The starting design is a 94-residue helical minibinder set against DicA, a transcriptional repressor from Clostridium.

Target sequence: MDIKRIIANNIYILRTKHDLTQQEFADKLSVKFTRGHISRIELANHIPSAEFIKAVSDAFNVSADWIMGTTGKEIPESSDTPIVTNVTTREVDLLLSFRALSNEVQHRILDLIQSILKSTS

Starting binder: HDRDRDRDRDRGYSREERRRLIRRILRGILFLLEFIAIRRGRPGVKSFDEYSEEEQERLVENFLDLSDEELEQLEEFAEDSVAVARELRRRYRR

Computed backbone of the complex, before any changes:
């Protein structure tokens, strides 16, 4: 599959996933692009510029590599990686202290939690 | 040499000391769990001290066989749980 068709497919998927018309998709970009420009890209009639790809990447929090299909993984960063931004220092400490526990101790804590939650529902 | 290490082998907590430590640990963990459960619409989760003494001992018994090292690590987790719970309670106490 050539690069125009890869990008066309991924732009179509992204736009329809968000329930957007081509005009609405264009309106979300920080740089001005026409609906017709979006249409030509989705029809695989035009290779988009780096400026367009960056604008889409920024607006929808998807990697440029995903848009262009240059990775073996088509999973957006935000969906596959825990979001660590806006996490407090104390929350990081809690996560690290939990991970320092052995698998057996972690399991006992999770069993405790499940037992308590079941007793209340 | 071996004699110095022999003195270290006698260090340990009594079963009663371990029970007190585990109660403190559970109090900290449930302090966080109670808050999270309330925010998720499950207000039946109690603080550790609100459970009967029999229920408290049953919970403690699940951790009595851990090593001293494992208990120390669990104590750190409990302290961090309390710290997070205090921060969350300030943020959402209304």
């Amino acid at each position: 599959m050539d690069i125009k068709r890869i990008i066309a497919n991924n732009i179509y998927i992204l736009r329809t996933k968000h329930d957007l018309t081509q005009q609405e998709f264009a309106d979300k970009l920080s740089v001005k692009f026409t609906r017709g420009h979006i249409s030509r890209i989705e029809l695989a009639n035009h290779i988009p510029s780096a400026e367009f790809i960056k604008a889409v990447s920024d607006a929808f929090n998807v990697s440029a590599d995903w848009i262009m299909g240059t990775t073996g993984k088509e999973i957006p960063e935000s969906s596959d990686t825990p979001i660590v931004t806006n996490v407090t220092t104390r929350e990081v400490d809690l996560l690290l202290s939990f991970r320092a526990l052995s698998n057996e101790v972690q399991h006992r804590i999770l069993d405790l939690i499940q037992s308590i939650l079941k007793s209340t529902s | 040499h071996d004699r110095d290490r022999d003195r270290d082998r006698d260090r340990g907590y009594s079963r009663e000391e371990r029970r007190r430590l585990i109660r403190r640990i559970l109090r900290g963990i449930l302090f966080l769990l109670e808050f999270i459960a309330i925010r998720r619409g499950r207000p039946g989760v109690k603080s550790f001290d609100e459970y009967s003494e029999e229920e408290q001992e049953r919970l403690v018994e699940n951790f009595l066989d851990l090593s001293d090292e494992e208990l120390e690590q669990l104590e750190e987790f409990a302290e961090d749980s309390v710290a997070v719970a205090r921060e969350l309670r300030r943020r959402y106490r209304r």

The binder's third helix lies along the target from Thr88 to Ile109, with its Phe77 among the target's Leu94, Ser97, Phe98, Leu101 and Ile109. Its second helix and the following loop meet the target's Arg108, while its first helix covers the target's Ile113 and Ile116. All structures and binding outcomes here are computed, not measured.

Suppose we make Leu26→Asn, Leu33→Tyr, Phe63→Tyr and Glu70→Asp in the binder. Leu33 rests on the target's Ile113 and Ile116, and Phe63 on its Arg108 and Leu112. Would binding remain the same? No, it is predicted to decrease. Tyr33 loses the target's Ile116 and Tyr63 its Leu112, suggesting that the more polar set covers this hydrophobic surface less well.

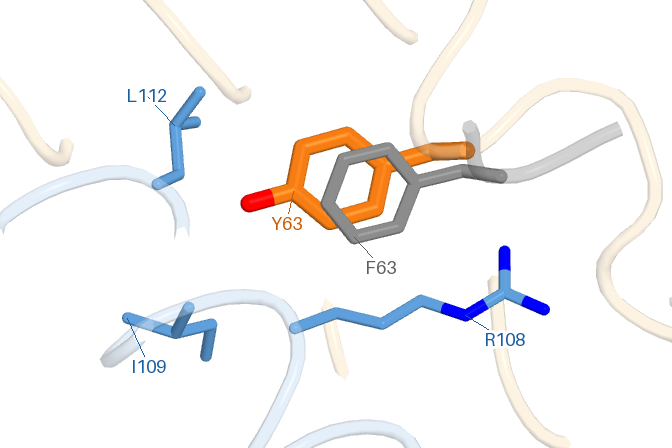
Phe63→Tyr, with the old side chain in gray, the new in orange, and the target's Arg108, Ile109 and Leu112 in blue. Throughout, dashed lines are the polar contacts of just the one model drawn; the text counts only contacts that most of the models share.

Is binding preserved with Arg18→Lys, Ile38→Ala, Gln73→Ala and Asp80→Asn? Only Asp80 is closely engaged, touching the target's Asp93 and Leu94 and hydrogen-bonding to its Ser97. Predicted binding is preserved and improved. Asn80 keeps those contacts and adds a hydrogen bond to the backbone of the target's Asp93. An amide can donate that bond and avoids pairing two negative charges, a plausible explanation, though the other substitutions may contribute. This variant becomes the parent sequence, on which we now build.

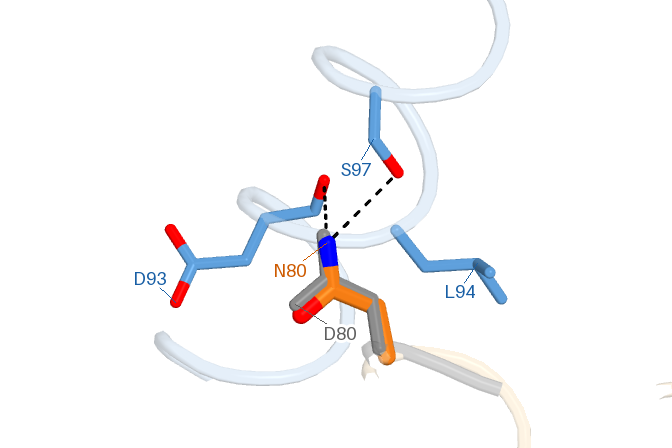
Asp80→Asn beside the target's Asp93, Leu94 and Ser97.

The binder's Leu33 covers the target's Ile113 and Ile116, while its Arg42 grazes the target's Leu117. Do Leu33→Ser and Arg42→Trp improve, impair or maintain binding? They are predicted to impair it. Trp42 settles against the target's Leu117, but Ser33 hardly reaches its Ile113. The new loop contact apparently cannot make up for the missing leucine.

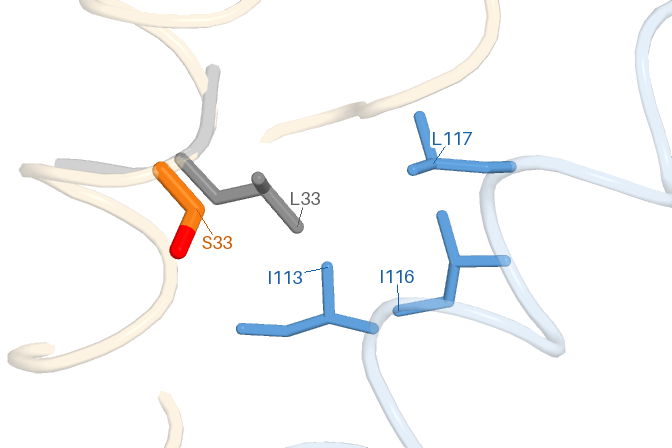
Leu33→Ser beside the target's Ile113, Ile116 and Leu117.

The binder's Arg24 has no lasting contact, and its Glu76 only brushes the target's Ser97. If Arg24→Glu and Glu76→Ile were the only differences, would binding stay the same? No, it is expected to increase, and both substitutions join the parent sequence. Neither new residue gains a contact, although the binder's Glu87 now leans on the target's Thr88. The contacts leave this gain largely unexplained.

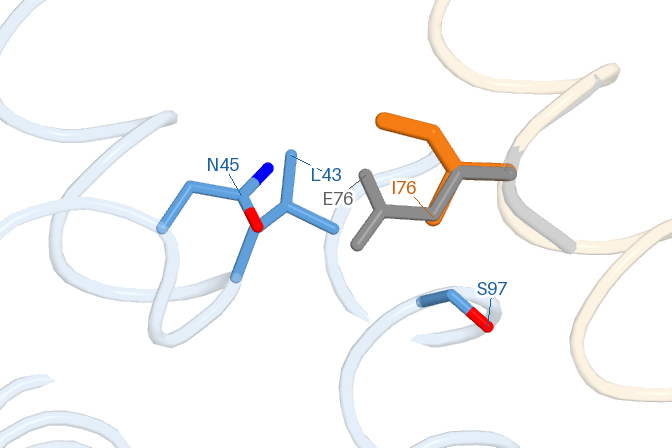
Glu76→Ile, with the old binder laid onto the new pose, near the target's Leu43, Asn45 and Ser97.

Does binding hold up with Glu69→Asp and Ile76→Phe, where Glu69 has no steady partner and Ile76 skims the target's Ser97? No, predicted binding is reduced. Phe76 makes fuller contact with that serine and Asp69 stays unengaged, so more contact need not mean a better design.

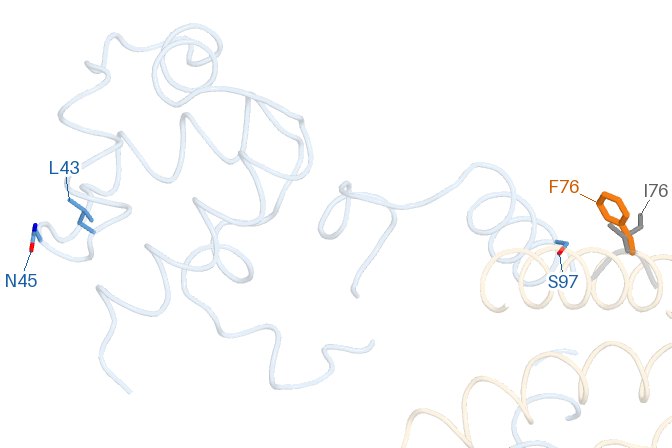
Ile76→Phe near the target's Leu43, Asn45 and Ser97.

What would you expect from Glu69→Asp paired with Arg58→Gln, when neither original residue steadily touches the target? Computed binding is about the same, and both positions remain unengaged. The parent sequence stays, and Phe76 now looks the likelier cause of the previous loss.

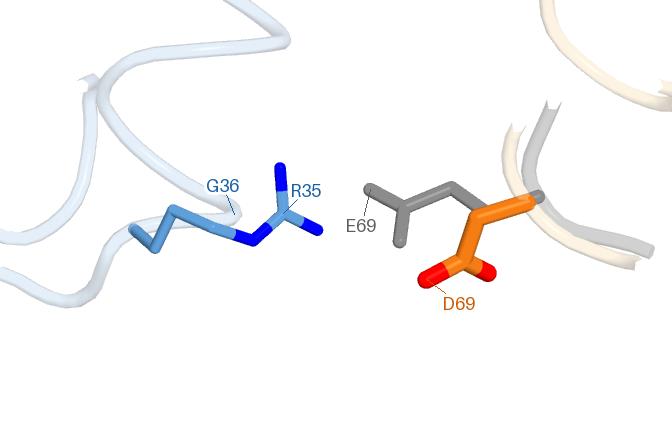
Glu69→Asp with the target's Arg35 and Gly36.

The binder's Leu66 lies on the target's Val105, and its Asn80 hydrogen-bonds to the target's Asp93 and Ser97. Would Leu66→Glu and Asn80→Lys leave binding unchanged? No, it is predicted to fall. Lys80 forms neither hydrogen bond. Glu66 gains a salt bridge to the target's Arg108, but the binder's Asp65 loses its own, and Glu66 sits near the target's like-charged Glu104. Either substitution could be responsible.

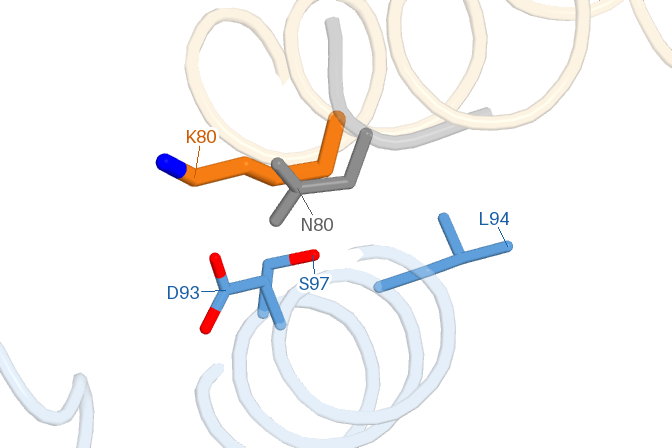
Asn80→Lys beside the target's Asp93, Leu94 and Ser97.

Is binding preserved in the variant with Leu33→Phe, Leu74→Phe, Phe77→Ile and Asn80→Val? Between them, the old residues touch the target from Asp93 to Ile116, with Leu74 on its Leu101, Val105 and Ile109. No, predicted binding is greatly reduced, and the binder cannot be placed reliably. All four replacements are hydrophobic, which hints that shape matters too, but we cannot single one out.

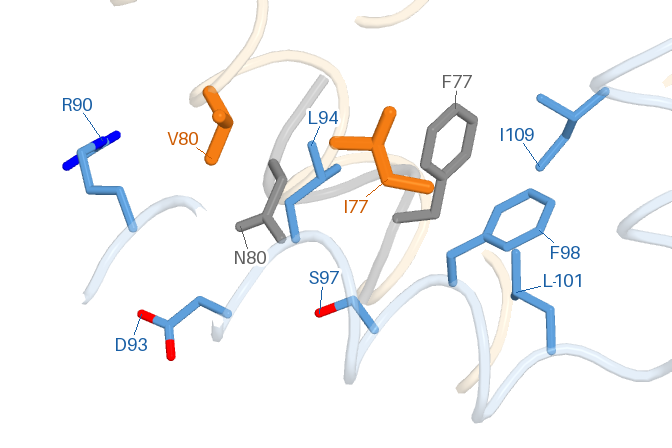
Phe77→Ile and Asn80→Val among target residues including Asp93, Leu94, Ser97, Phe98 and Leu101.

Take Asp2→Arg, Ser14→Thr, Asn62→Met and Ile76→Asp. The first two sites lack steady contacts, Asn62 has a backbone hydrogen bond with the target's Arg108, and Ile76 brushes its Ser97. Is binding improved, impaired or maintained? The prediction is that it is impaired, even though Met62 keeps the bond and reaches the target's Asp111 and Leu112. Returning an acid to binder position 76 may be the cost, though the contacts do not show why.

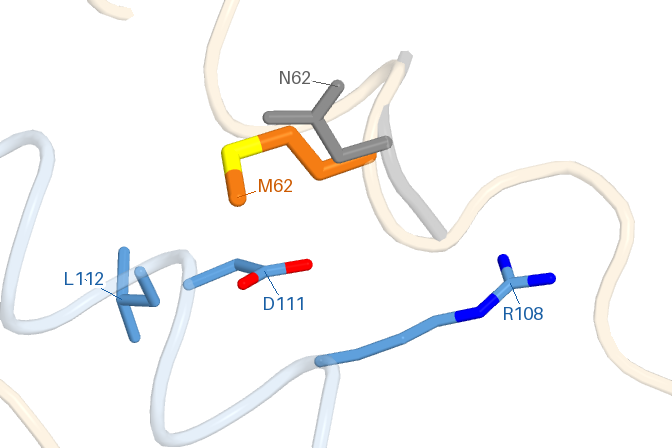
Asn62→Met, with the old binder laid onto the new pose, beside the target's Arg108, Asp111 and Leu112.

Would binding remain the same with Leu26→Trp, Arg42→Ser, Asn62→Ser and Glu87→Asp? In the parent sequence, Leu26 grazes the target's Leu112, and the other three hydrogen-bond to its Leu117, Arg108 and Thr88, respectively. No, modelled binding decreases. Trp26 presses on the target's Leu112 and Asp87 pairs with its Arg90, but the bonds to its Leu117 and Thr88 disappear. The binder's Leu30 and Leu33 also leave the target's Ile116, perhaps displaced by the bulky tryptophan on their helix.

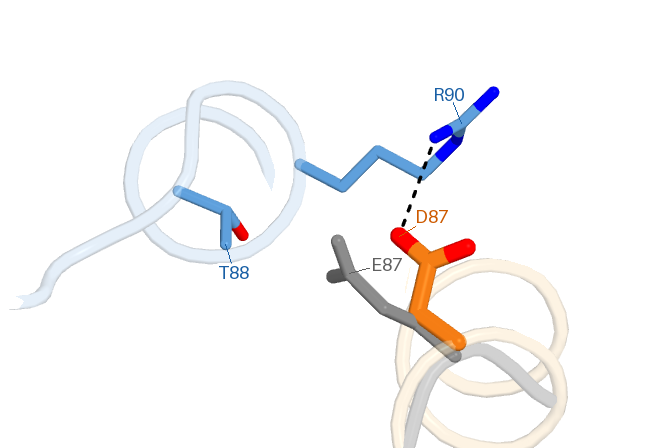
Glu87→Asp beside the target's Thr88 and Arg90.

Now combine Asn62→Met, at the backbone bond to the target's Arg108, with Ser81→Ala, at the edge of its Leu94. Is binding preserved? Yes, essentially, in the prediction, and we keep the parent sequence. Met62 again adds contact with the target's Asp111 and Leu112, to no evident benefit. Since methionine seems tolerated, suspicion grows around Asp76 in the earlier Met62 variant.

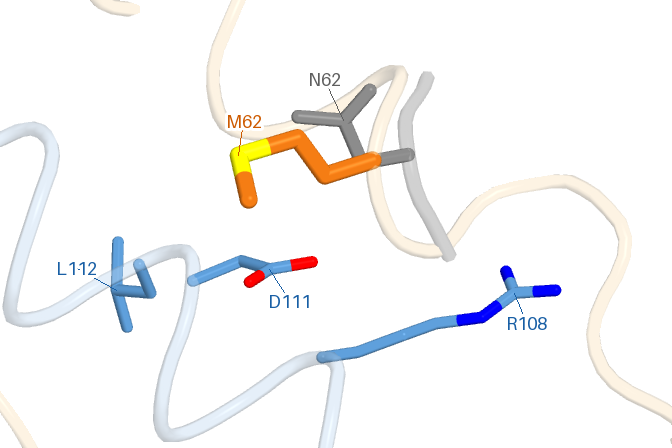
Asn62→Met beside the target's Arg108, Asp111 and Leu112.

How would you judge Arg5→Gln with Asn80→Thr, given that Arg5 has no stable contact and Asn80 bonds to the target's Asp93 and Ser97? The pair is expected to impair binding. Thr80 keeps the bond to the serine but loses the one to the aspartate's backbone, probably because its shorter side chain cannot serve both.

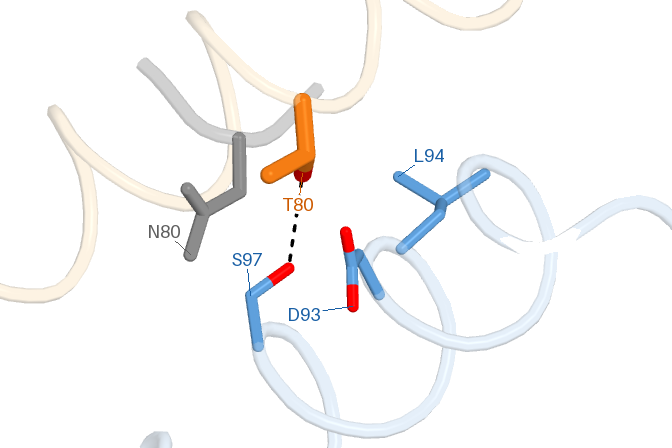
Asn80→Thr beside the target's Asp93, Leu94 and Ser97.

Consider Ile29→Val, Leu30→Tyr, Asn62→Asp and Leu74→Tyr. Leu30 sits on the target's Ile116, and Leu74 among its Leu101, Val105 and Ile109. Would binding stay level? No, it is predicted to drop sharply, and no trustworthy arrangement of the complex emerges. Large, hydroxyl-bearing rings may fit poorly at these leucine sites. Both variants with an aromatic at binder position 74 fare this way, though each carries three other substitutions.

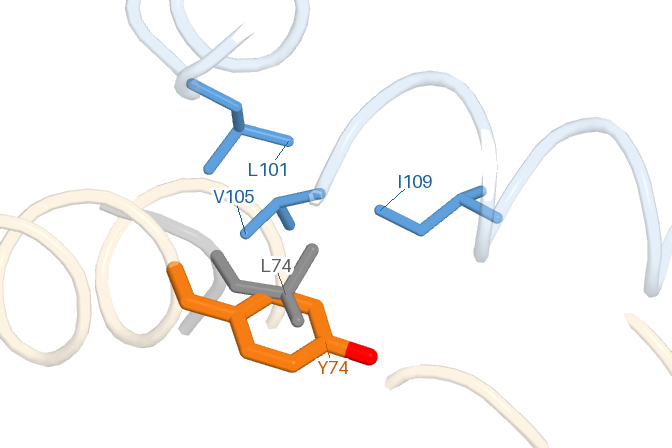
Leu74→Tyr beside the target's Leu101, Val105 and Ile109.

Is binding retained with Asp2→Glu, Arg3→Gly, Val45→Leu and Glu70→Asp? The first two sites are unengaged, while Val45 touches the target's Ile116 and Thr120, and Glu70 its Val105. No, computed binding is reduced. Leu45 loses the threonine, whereas Asp70 keeps its contact. Valine's compact shape may suit this loop better, but Asp70 has now appeared in two weaker predictions and cannot be cleared.

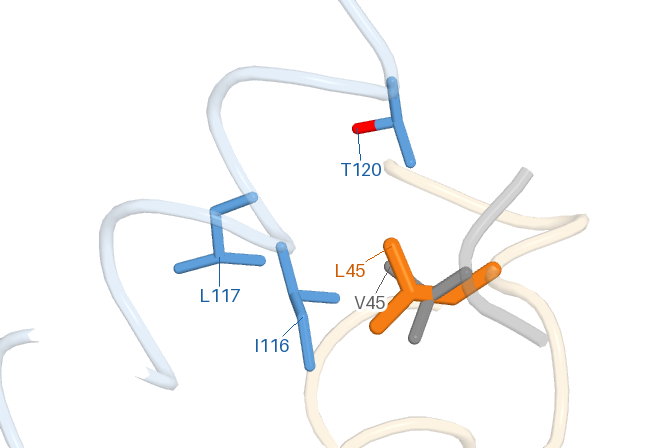
Val45→Leu beside the target's Ile116, Leu117 and Thr120.

What is your estimate for Leu26→Asp, Glu70→Met, Ala73→Trp and Ser81→Val? Glu70 rests on the target's Val105, and the other three lightly touch its Leu112, Leu101 and Leu94, respectively. Predicted binding is severely impaired. Met70, Trp73 and Val81 all gain contacts, but the binder's Leu74 loses the target's Val105. The added bulk may disturb the seating of the third helix, and Asp26 puts a charge beside the target's hydrophobic Leu112.

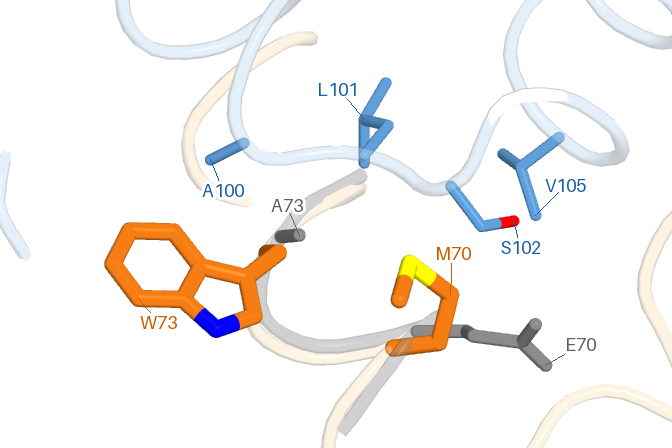
Glu70→Met and Ala73→Trp, with the old binder laid onto the new pose, beside the target's Ala100, Leu101, Ser102 and Val105.

If we make Gly44→Tyr, Tyr51→Val, Leu59→Trp and Asn80→Leu, does binding remain the same? The first three original residues only skim the target's Thr120, Ile116 and Leu112, while Asn80 supplies two hydrogen bonds. No, it is expected to decrease. Trp59 spreads over the target's Leu112 and Ile116, but the Leu80 side chain cannot hydrogen-bond, which probably contributes to the loss.

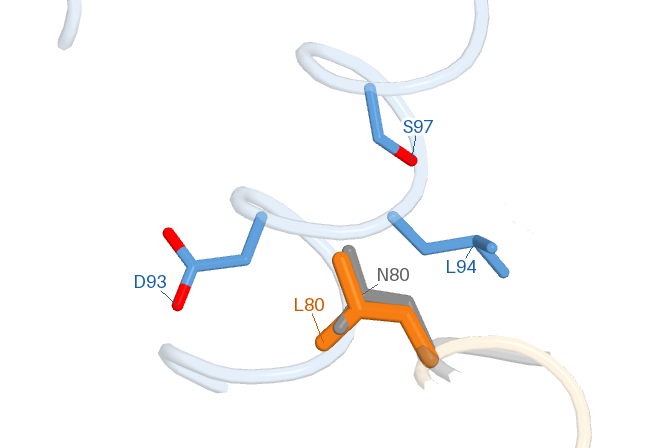
Asn80→Leu beside the target's Asp93, Leu94 and Ser97.

Is binding preserved with Leu32→Ile, Glu69→Tyr, Asn80→Thr and Ala83→Asp? The first two sites make little or no contact, Asn80 holds the target's Asp93 and Ser97, and Ala83 lies against its Arg90. No, predicted binding is reduced. Asp83 forms a salt bridge with that arginine, but Thr80 makes neither hydrogen bond here, and the new charge pair seems insufficient compensation.

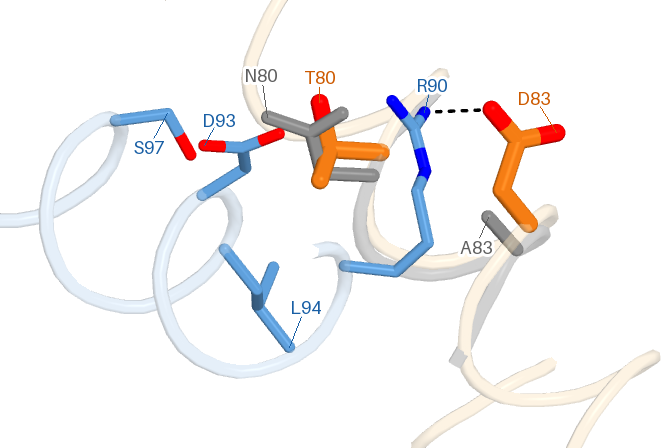
Asn80→Thr and Ala83→Asp beside the target's Arg90, Asp93, Leu94 and Ser97.

The best design overall therefore carries Arg18→Lys, Arg24→Glu, Ile38→Ala, Gln73→Ala, Glu76→Ile and Asp80→Asn. It is predicted to bind far better than the start, with moderate confidence in the modelled interface.

Final binder: HDRDRDRDRDRGYSREEKRRLIREILRGILFLLEFIAARRGRPGVKSFDEYSEEEQERLVENFLDLSDEELEALEIFAENSVAVARELRRRYRR

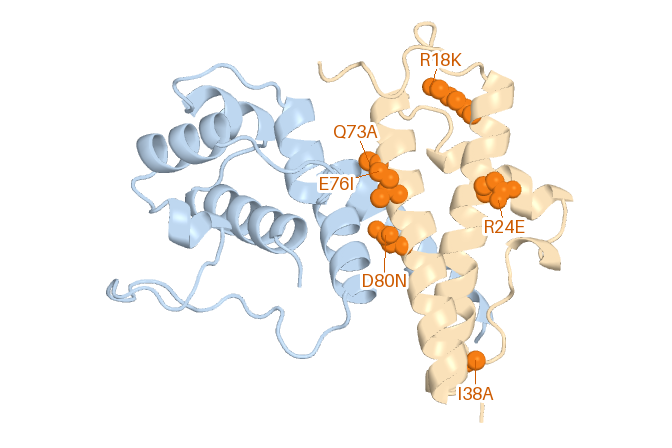
The whole final complex, with the target in pale blue, the binder in pale orange, and side chains that differ from the start as orange spheres.

So what does this target want from a binder? The predictions favor a closely fitted hydrophobic strip: Leu30, Leu33 and Val45 over the target's Ile113, Ile116 and Thr120, Leu74 among its Leu101, Val105 and Ile109, and Phe77 against its Leu94 and Phe98. They favor a neutral amide at binder position 80, able to bond to both the target's Asp93 backbone and its Ser97. Every variant that gives up this asparagine fares worse, though none changes it alone. Around that core, the binder's Asn62, Phe63 and Asp65 hold the target's Arg108, while Arg42 and Glu87 hydrogen-bond to the target's Leu117 and Thr88 at either end.

At binder position 76, the predictions lean toward isoleucine over an acid or phenylalanine. They argue against polar or aromatic replacements for the binder's interface leucines, and against adding bulk or a salt bridge at the expense of contacts already in place.